Client: The target is a DUF721 domain-containing protein from Flavobacteriia.

Target sequence: MMKRKDNQLSLGDAIKHMISDLGMEDKILSVQIEEIFVEMMGAYIMKYVESISVQKQVLFIRINSPELRNELQYGKSKIIAHINEEIGKEYLKDVKFN

Starting nanobody: EVQLLESGGGEVQPGGSLRLSCAASGSDFSEYVYSWYRQAPGKQREWVSTIFPAGTKYYAESVKGRFTISRDNAKNTLYLQMSSLRAEDTAVYYCARLYPYNADSPDSADYWGQGTLVTVKP

The predicted pose of the binder on its target:
């Protein structure tokens, strides 16, 4: 971690450190990932989605349509790449459709 | 660069049928999600139907049972078979390529065709 010489350096840095200390970064990222996924899929596709969760950098999606599940599995790599691009970091490692 | 060209529009009587085509230039047609949208005068563009790479299809409620989307990956062509046409189906119909995966959001389209006019006579 690069230290700055100014002791009033950044309120943003202090907030970021507090977020990390409270485990809030993963929670914030999880919300962001879920929002990005919903925006990607659109309202019609989301009717088939029973749940969304993020655990250990893996996005879990439960889908009650076998046909849609197969389609999204086919596009898994594009979905992962888009989400990571939108959040600005290589955070999401995988997506599982169940 | 991808170009999309719609054709098959025209005038039709209520209850009639038309088949729209969308010719896509470029490679990778088979890997993308494609949709039809339409825009009636004075209205916002609305989603009509979507087809996924493996052939899974979705329809707006207003056209379900009357319209059939299909694709021919060998010809890089998207189709919309329209039957039992009604006056409210009068619109300019657009094909779109969606990225990364979306069924019904126009904001996800990365390429649009120029549109083809369908007029159902009153």
């Amino acid at each position: 971690m690069m230290k700055r010489k100014d002791n009033q350096l950044s309120l943003g840095d202090a907030i970021k450190h507090m977020i990390s200390d409270l485990g809030m970064e993963d929670k914030i990222l999880s919300v962001q990932i879920e929002e990005i996924f919903v925006e990607m899929m659109g309202a019609y596709i989301m009717k088939y989605v029973e749940s969304i969760s993020v655990q250990k950098q893996v996005l879990f999606i439960r889908i009650n349509s076998p046909e849609l599940r197969n389609e999204l599995q086919y596009g898994k790599s594009k979905i992962i790449a888009h989400i990571n691009e939108e959040i600005g970091k290589e955070y999401l490692k995988d997506v599982k459709f169940n | 660069e991808v170009q999309l060209l719609e054709s098959g529009g025209g005038e039709v009587q209520p209850g009639g049928s038309l088949r729209l085509s969308c010719a896509a230039s470029g490679s990778d047609f088979s890997e993308y999600v494609y949709s039809w949208y339409r825009q009636a005068p004075g209205k916002q563009r609305e989603w009509v139907s979507t087809i996924f790479p493996a052939g899974t299809k979705y329809y707006a409620e207003s056209v379900k049972g009357r319209f059939t989307i299909s694709r021919d990956n060998a010809k890089n062509t998207l189709y919309l078979q329209m039957s039992s046409l009604r006056a409210e189906d009068t619109a300019v119909y657009y094909c779109a390529r969606l990225y990364p995966y979306n069924a019904d959001s126009p904001d996800s389209a990365d390429y649009w065709g120029q549109g083809t006019l369908v007029t159902v006579k009153p």

Consultant: All structures and binding effects here are predictions from computer-built interfaces, not measurements.

Client: The first round edits the binder with Ala54→Ser, Tyr59→His and Asp104→Tyr. Ala54's backbone hydrogen-bonds to target Glu71, Tyr59 grazes target Tyr44, and Asp104 bonds to the target backbone at Ala43 and Tyr44. What happens?

Consultant: The variant ranks far worse, so the start remains the current lead. No reliable pose emerges to show which edit is responsible.

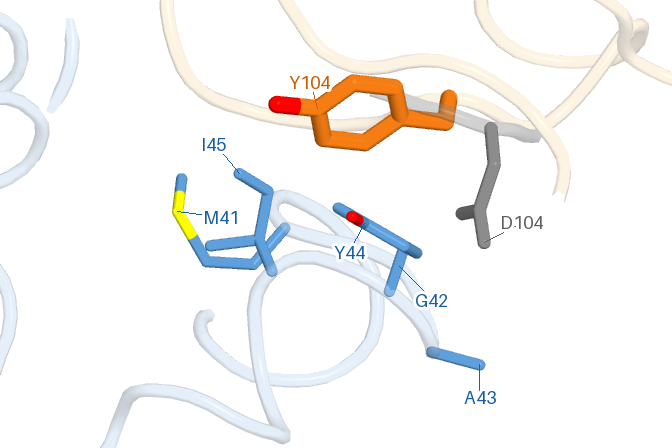
Asp104→Tyr overlaid on the earlier pose near target Ala43 and Tyr44, with the old side chain gray, the new orange and the target blue. The close-ups each come from a single predicted structure, whose polar contacts are dashed; the text counts only contacts that most of the models share.

Client: What about Ala54→Leu and Ala109→Val? Ala54 in CDR2 has that backbone bond, while Ala109 in CDR3 makes no lasting contact.

Consultant: The modelled interaction gets much stronger, and both edits carry forward. Leu54 keeps the bond and lies against target Asn70, Glu71 and Tyr74. Val109 has no steady partner, so leucine's coverage of this helical surface is the likelier cause.

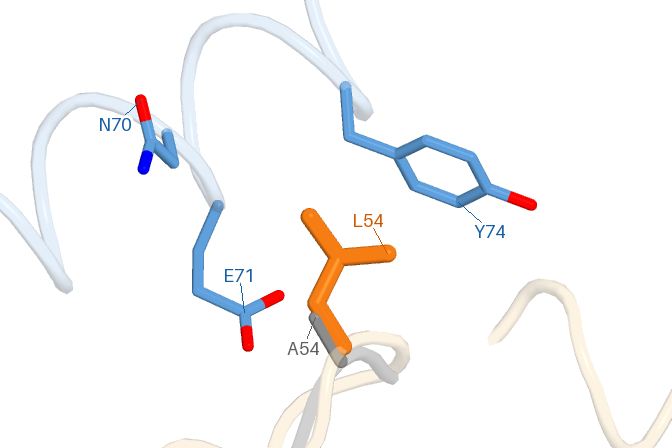
Ala54→Leu beside target Asn70, Glu71 and Tyr74.

Client: Next come Tyr32→Ala, Tyr58→Leu and Pro100→Thr. Tyr32 touches target Lys78, Tyr58 target Tyr44 and Tyr48, and Pro100 target Met40 and His82.

Consultant: This ranks better and becomes the current lead. Both tyrosines' contacts go, but Thr100 rests on target Met40 and hydrogen-bonds to its backbone. Proline cannot donate such a bond, which may explain the gain.

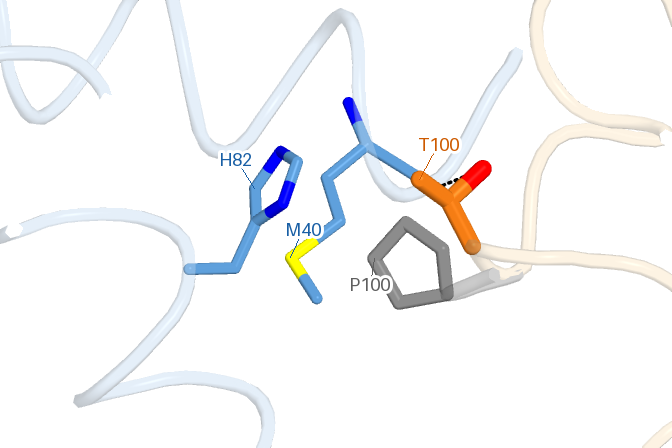
Pro100→Thr beside target Met40 and His82.

Client: And Leu54→Ala, Thr100→Pro and Asn102→Arg? Leu54 and Thr100 have the contacts just described, and Asn102 bonds to the target backbone at Glu39 and Met40.

Consultant: Together they are predicted to diminish binding sharply. Arg102 forms a salt bridge with target Glu39, but the bonds from 100 and 102 to the target backbone vanish, and Ala54 covers less helix. The charge pair apparently cannot compensate.

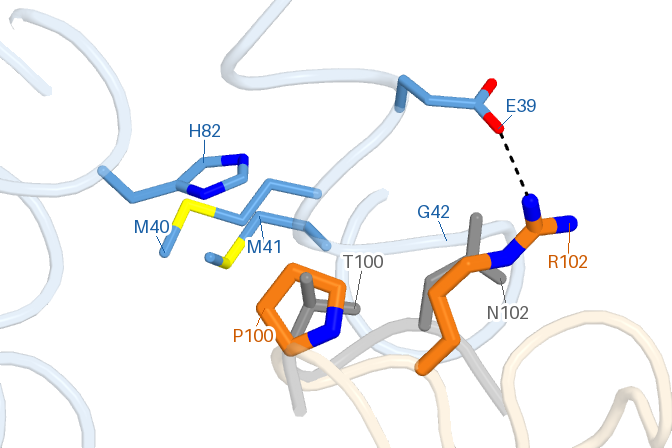
Asn102→Arg and Thr100→Pro near target Glu39, Met40 and Gly42.

Client: How about Glu31→Leu, Thr100→Tyr and Asp104→Asn? Glu31 hydrogen-bonds to target Tyr74, Thr100 to target Met40, and Asp104 leans on target Tyr44.

Consultant: That ranks worse. Tyr100 reaches target Lys78 and bonds to target His82, and Asn104 keeps its contact. The bonds from 31 and 100 to Tyr74 and Met40 disappear, perhaps outweighing the added reach.

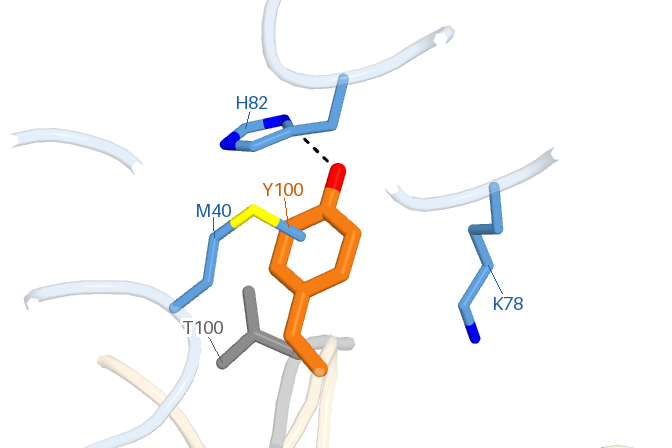
Thr100→Tyr among target Met40, Lys78 and His82.

Client: This round has Leu54→His and Tyr101→Asn. Leu54 covers the helix around target Glu71, and Tyr101 nestles among target Met40, Met41, Ile45, Leu72 and Ile79.

Consultant: The modelled interaction gets much weaker. His54 adds a bond to target Glu71, but Asn101 no longer reaches target Leu72 or Ile79. A small polar side chain probably suits that hydrophobic pocket poorly.

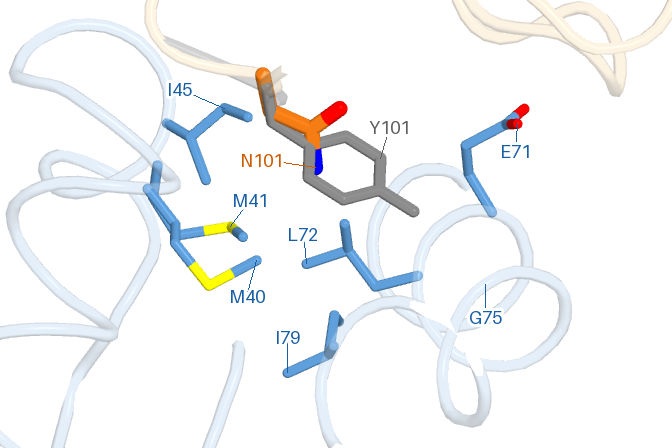
Tyr101→Asn among target Met40, Met41, Ile45, Leu72 and Ile79.

Client: What of Leu54→Ala, Thr56→Val and Thr100→Pro? Leu54 and Thr100 sit as before. Thr56 touches target Glu67 and Leu68, and bonds to target Glu71 through both backbone and side chain.

Consultant: It ranks far below the current lead. Valine has threonine's shape without the hydroxyl, so the side-chain bond to Glu71 goes. Ala54 also covers less and Pro100 loses its bond, so the cost may be shared.

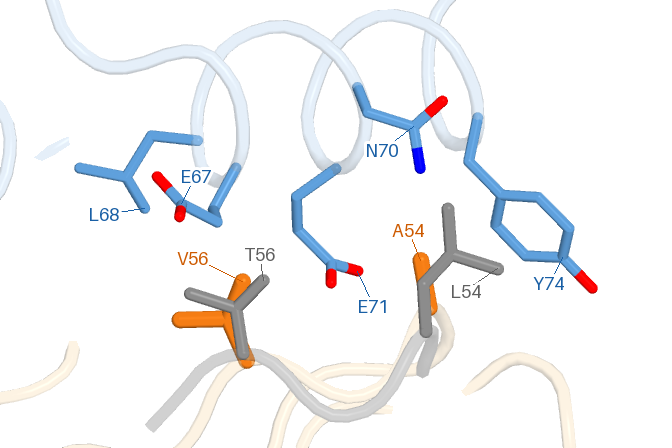
Thr56→Val and Leu54→Ala along target Glu67, Leu68, Glu71 and Tyr74.

Client: Suppose we take Leu54→Ala, Thr100→Leu and Asn102→Arg, changing the leucine on the target helix and two partners of the target backbone at Met40.

Consultant: Predicted binding drops steeply. Leu100 touches target Met40 and His82, and Arg102 bonds to target Glu39's backbone, but neither bonds to Met40. With Ala54 present, hydrophobic bulk at 100 seems to offer no rescue.

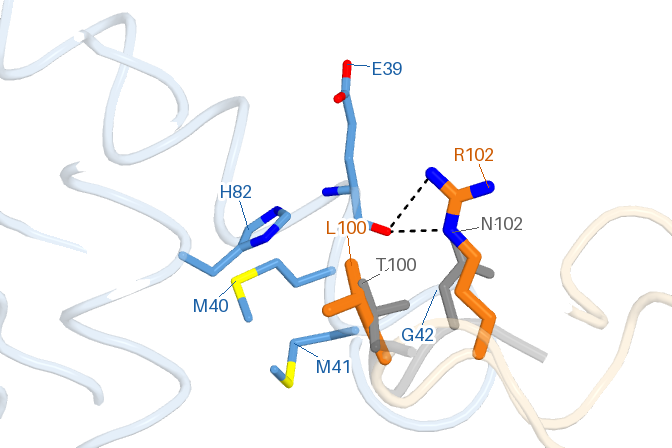
Asn102→Arg and Thr100→Leu near target Glu39, Met40 and His82.

Client: And Gly55→Tyr, Thr100→Phe and Asn102→Val? Gly55's backbone bonds to target Glu71, while the other two bond to target Met40.

Consultant: The modelled interaction weakens. Tyr55 keeps its backbone bond and adds nothing. Phe100 and Val102 touch Met40 without bonding, suggesting that this spot prefers polar partners.

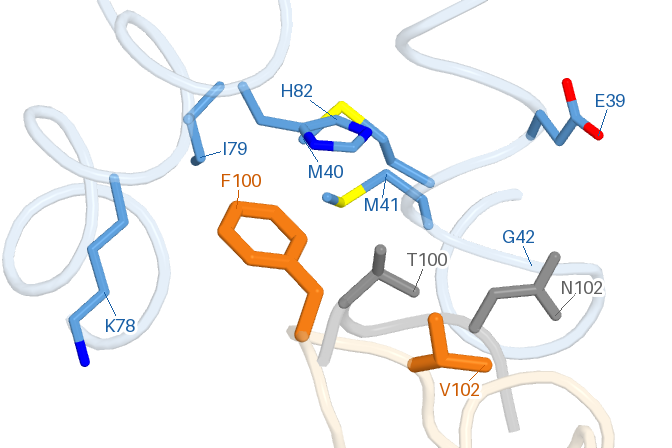
Asn102→Val and Thr100→Phe near target Glu39, Met40 and Met41.

Client: Now Phe52→Lys, Tyr99→Asn and Tyr101→His. Phe52 contacts target Ile45, Leu68 and Glu71, Tyr99 meets target His82, and Tyr101 fills the pocket.

Consultant: This ranks far worse, with no dependable pose to inspect. Making three aromatic positions more polar plausibly removes too much hydrophobic contact.

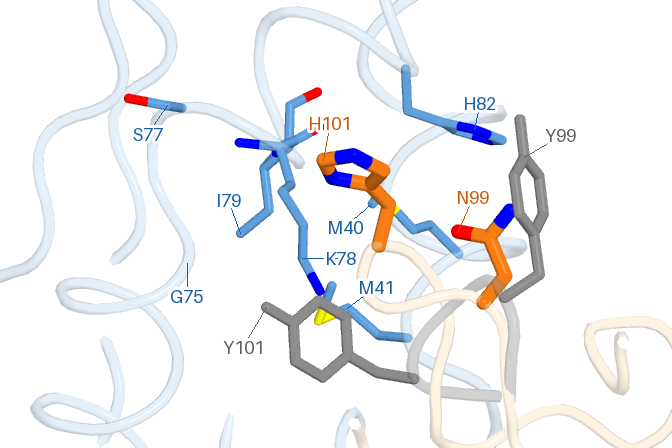
Tyr101→His and Tyr99→Asn overlaid on the earlier pose near target Met40, Ile79 and His82.

Client: What about Phe52→Ser, Pro53→Ala and Tyr99→Asn? Phe52 and Tyr99 have those same partners, and Pro53 rests on target Tyr74.

Consultant: They are predicted to diminish binding greatly, and the binder's placement is uncertain. All three side chains shrink, so lost packing is a reasonable guess.

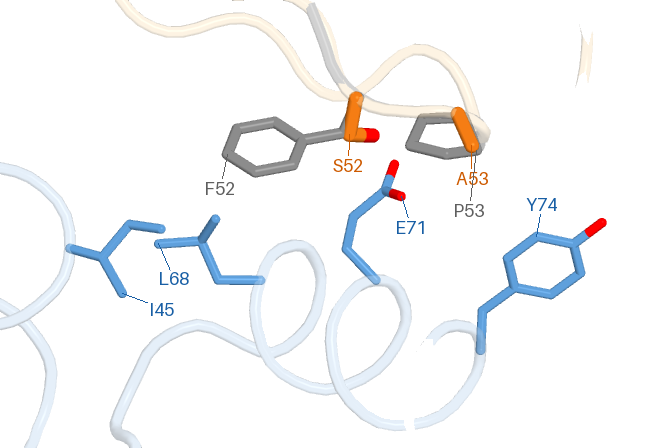
Phe52→Ser and Pro53→Ala overlaid on the earlier pose near target Ile45, Leu68 and Tyr74.

Client: How do Leu54→Lys and Asn102→Ile fare? Leu54 touches target Asn70, Glu71 and Tyr74, and Asn102 bonds to target Glu39 and Met40.

Consultant: The pair ranks much worse. Lys54 keeps leucine's contacts, while Ile102 touches target Met40 and Met41 without hydrogen bonds. The missing bonds may be the cause, though lysine's charge could contribute.

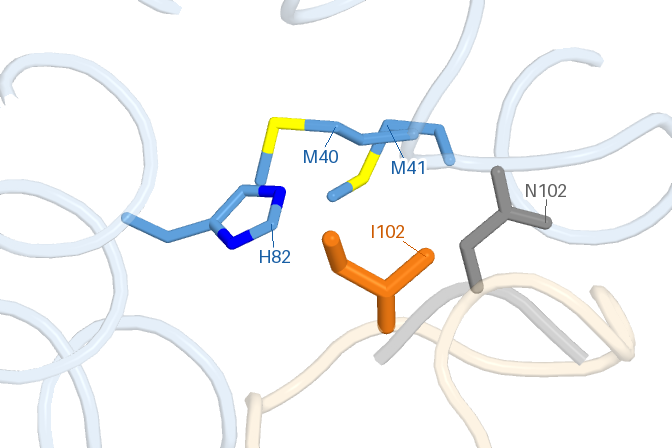
Asn102→Ile near target Met40 and Met41, with the old binder overlaid on the new pose.

Client: Then Tyr101→Arg and Asp104→Leu? Tyr101 occupies the pocket, and Asp104 touches target Tyr44.

Consultant: The modelled interaction gets weaker. The binder shifts, with Arg101 moving to target Tyr74 and Leu104 taking over contacts with target Met40, Met41 and Ile45. The pocket probably disfavors a charge.

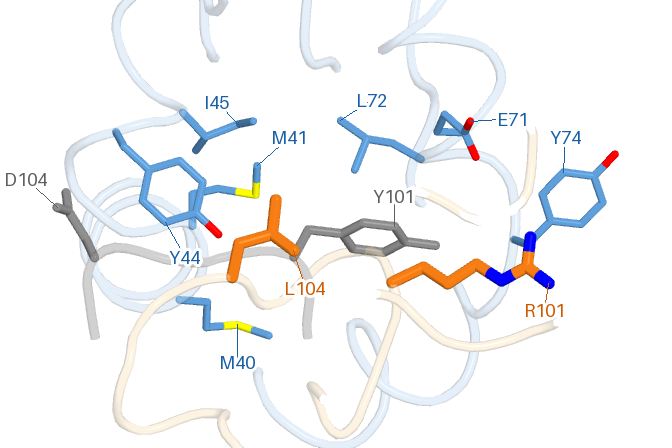
Tyr101→Arg and Asp104→Leu near target Met41, Ile45 and Tyr74, with the old binder overlaid on the new pose.

Client: Consider Thr56→Ile, Thr100→Pro and Tyr101→Leu. The threonines bond to target Glu71 and Met40 respectively, and Tyr101 pairs its backbone with Met40's while filling the pocket.

Consultant: Expected binding falls a long way. Ile56 lacks the hydroxyl bond, Leu101 retains only target Leu72 and Ile79, and binder positions 100 to 102 all lose their bonds to Met40. The loop appears less well anchored.

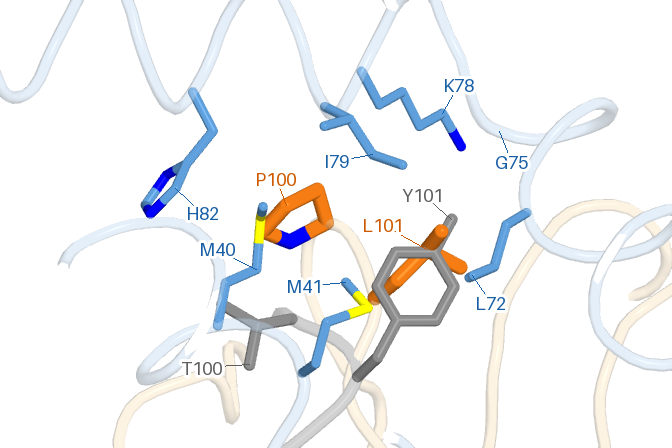
Tyr101→Leu and Thr100→Pro near target Met40, Leu72 and Ile79.

Client: What about Leu54→Ile, Tyr101→Phe and Asp104→Ala? The old residues touch the target's Glu71 helix, pocket and Tyr44, respectively.

Consultant: The ranking is essentially unchanged, and the current lead stays. Each replacement preserves its predecessor's contacts, suggesting that Tyr101's hydroxyl and Asp104's charge are dispensable.

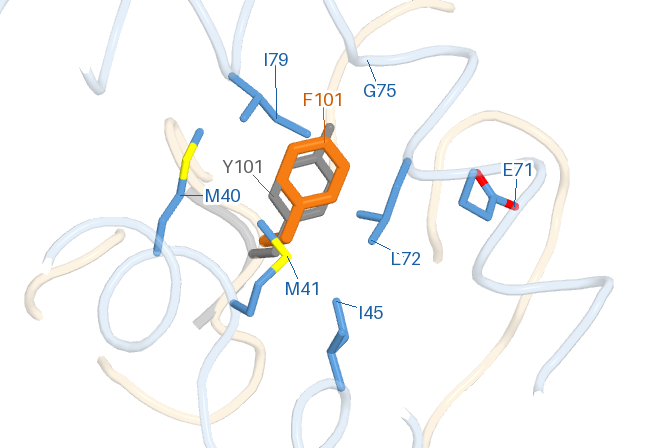
Tyr101→Phe among target Met40, Met41, Ile45, Leu72 and Ile79.

Client: And Glu31→Tyr, Phe52→Met and Leu54→Val? Glu31 bonds to target Tyr74, Phe52 touches target Ile45, Leu68 and Glu71, and Leu54 meets target Asn70, Glu71 and Tyr74.

Consultant: Predicted binding holds about level, and the edits are not kept. Met52 matches phenylalanine's contacts, Tyr31 touches Tyr74 without bonding, and Val54 gives up only Asn70. Other hydrophobic shapes seem acceptable here.

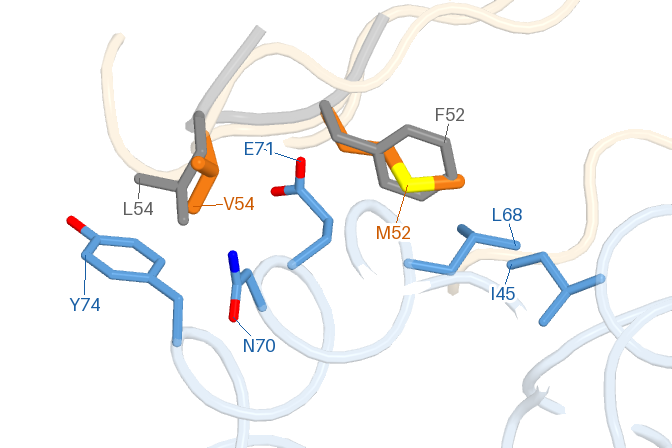
Leu54→Val and Phe52→Met near target Ile45, Leu68, Glu71 and Tyr74.

Client: Next are Ala32→Tyr, Leu58→Tyr and Ala103→Ile. Ala32 has no lasting contact, Leu58 brushes target Ile45, and Ala103 touches target Tyr44.

Consultant: These are predicted to boost binding, and all carry forward. Tyr58 and Ile103 both lie against target Tyr44 and Ile45, with Tyr58 also reaching target Tyr48. Tyr32 only grazes target Lys78, so fuller coverage of the hydrophobic patch is the likelier explanation.

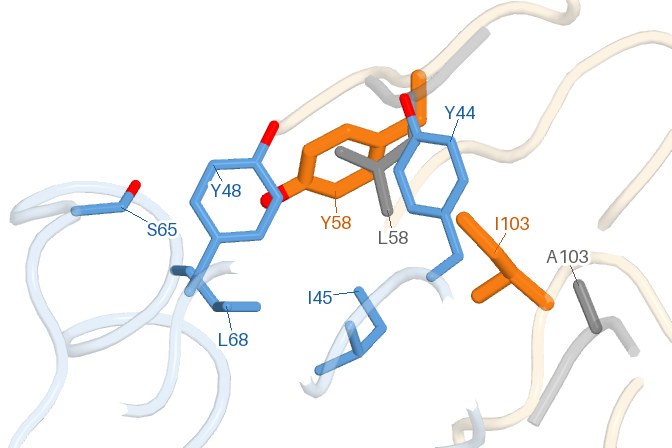
Leu58→Tyr and Ala103→Ile beside target Tyr44, Ile45 and Tyr48.

Client: Which design ranks best overall?

Consultant: That one, far above the start. Its net edits are Ala54→Leu, Pro100→Thr, Ala103→Ile and Ala109→Val.

Final sequence: EVQLLESGGGEVQPGGSLRLSCAASGSDFSEYVYSWYRQAPGKQREWVSTIFPLGTKYYAESVKGRFTISRDNAKNTLYLQMSSLRAEDTAVYYCARLYTYNIDSPDSVDYWGQGTLVTVKP

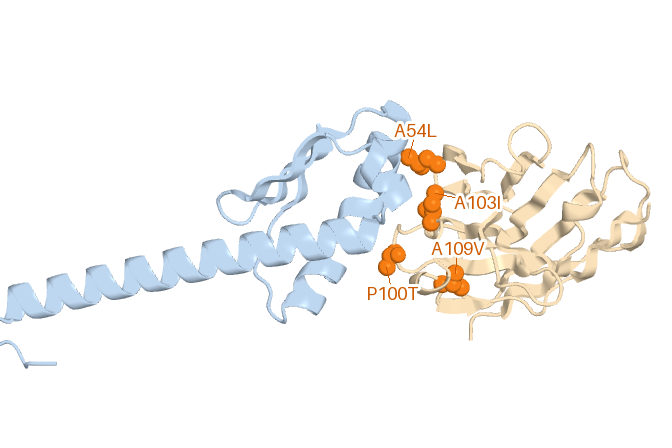
The final complex, with the target pale blue, the binder pale orange and side chains that differ from the start as orange spheres.

Client: So what does this target want from a binder?

Consultant: The predictions favor an aromatic ring, tyrosine or phenylalanine, at binder position 101, in the pocket of target Met40, Met41, Leu72 and Ile79. Beside it they favor small polar Thr100 and Asn102, with the loop pairing backbone to backbone around target Met40, although Thr100's own bond is absent from the final model.

In CDR2, they favor phenylalanine or methionine at 52, a branched hydrophobic residue at 54, and Thr56, whose hydroxyl joins the backbone of 54 to 56 in holding target Glu71. Binder Tyr58 and Ile103, with framework Trp47, cover the patch around target Tyr44, while binder positions 31 and 104 look more tolerant.

The predictions disfavor polar or charged replacements at 52, 54 and 101, alanine at 54, proline or bulk at 100, and arginine or hydrophobic residues at 102. Because the edits come in groups, each single-position preference remains an inference.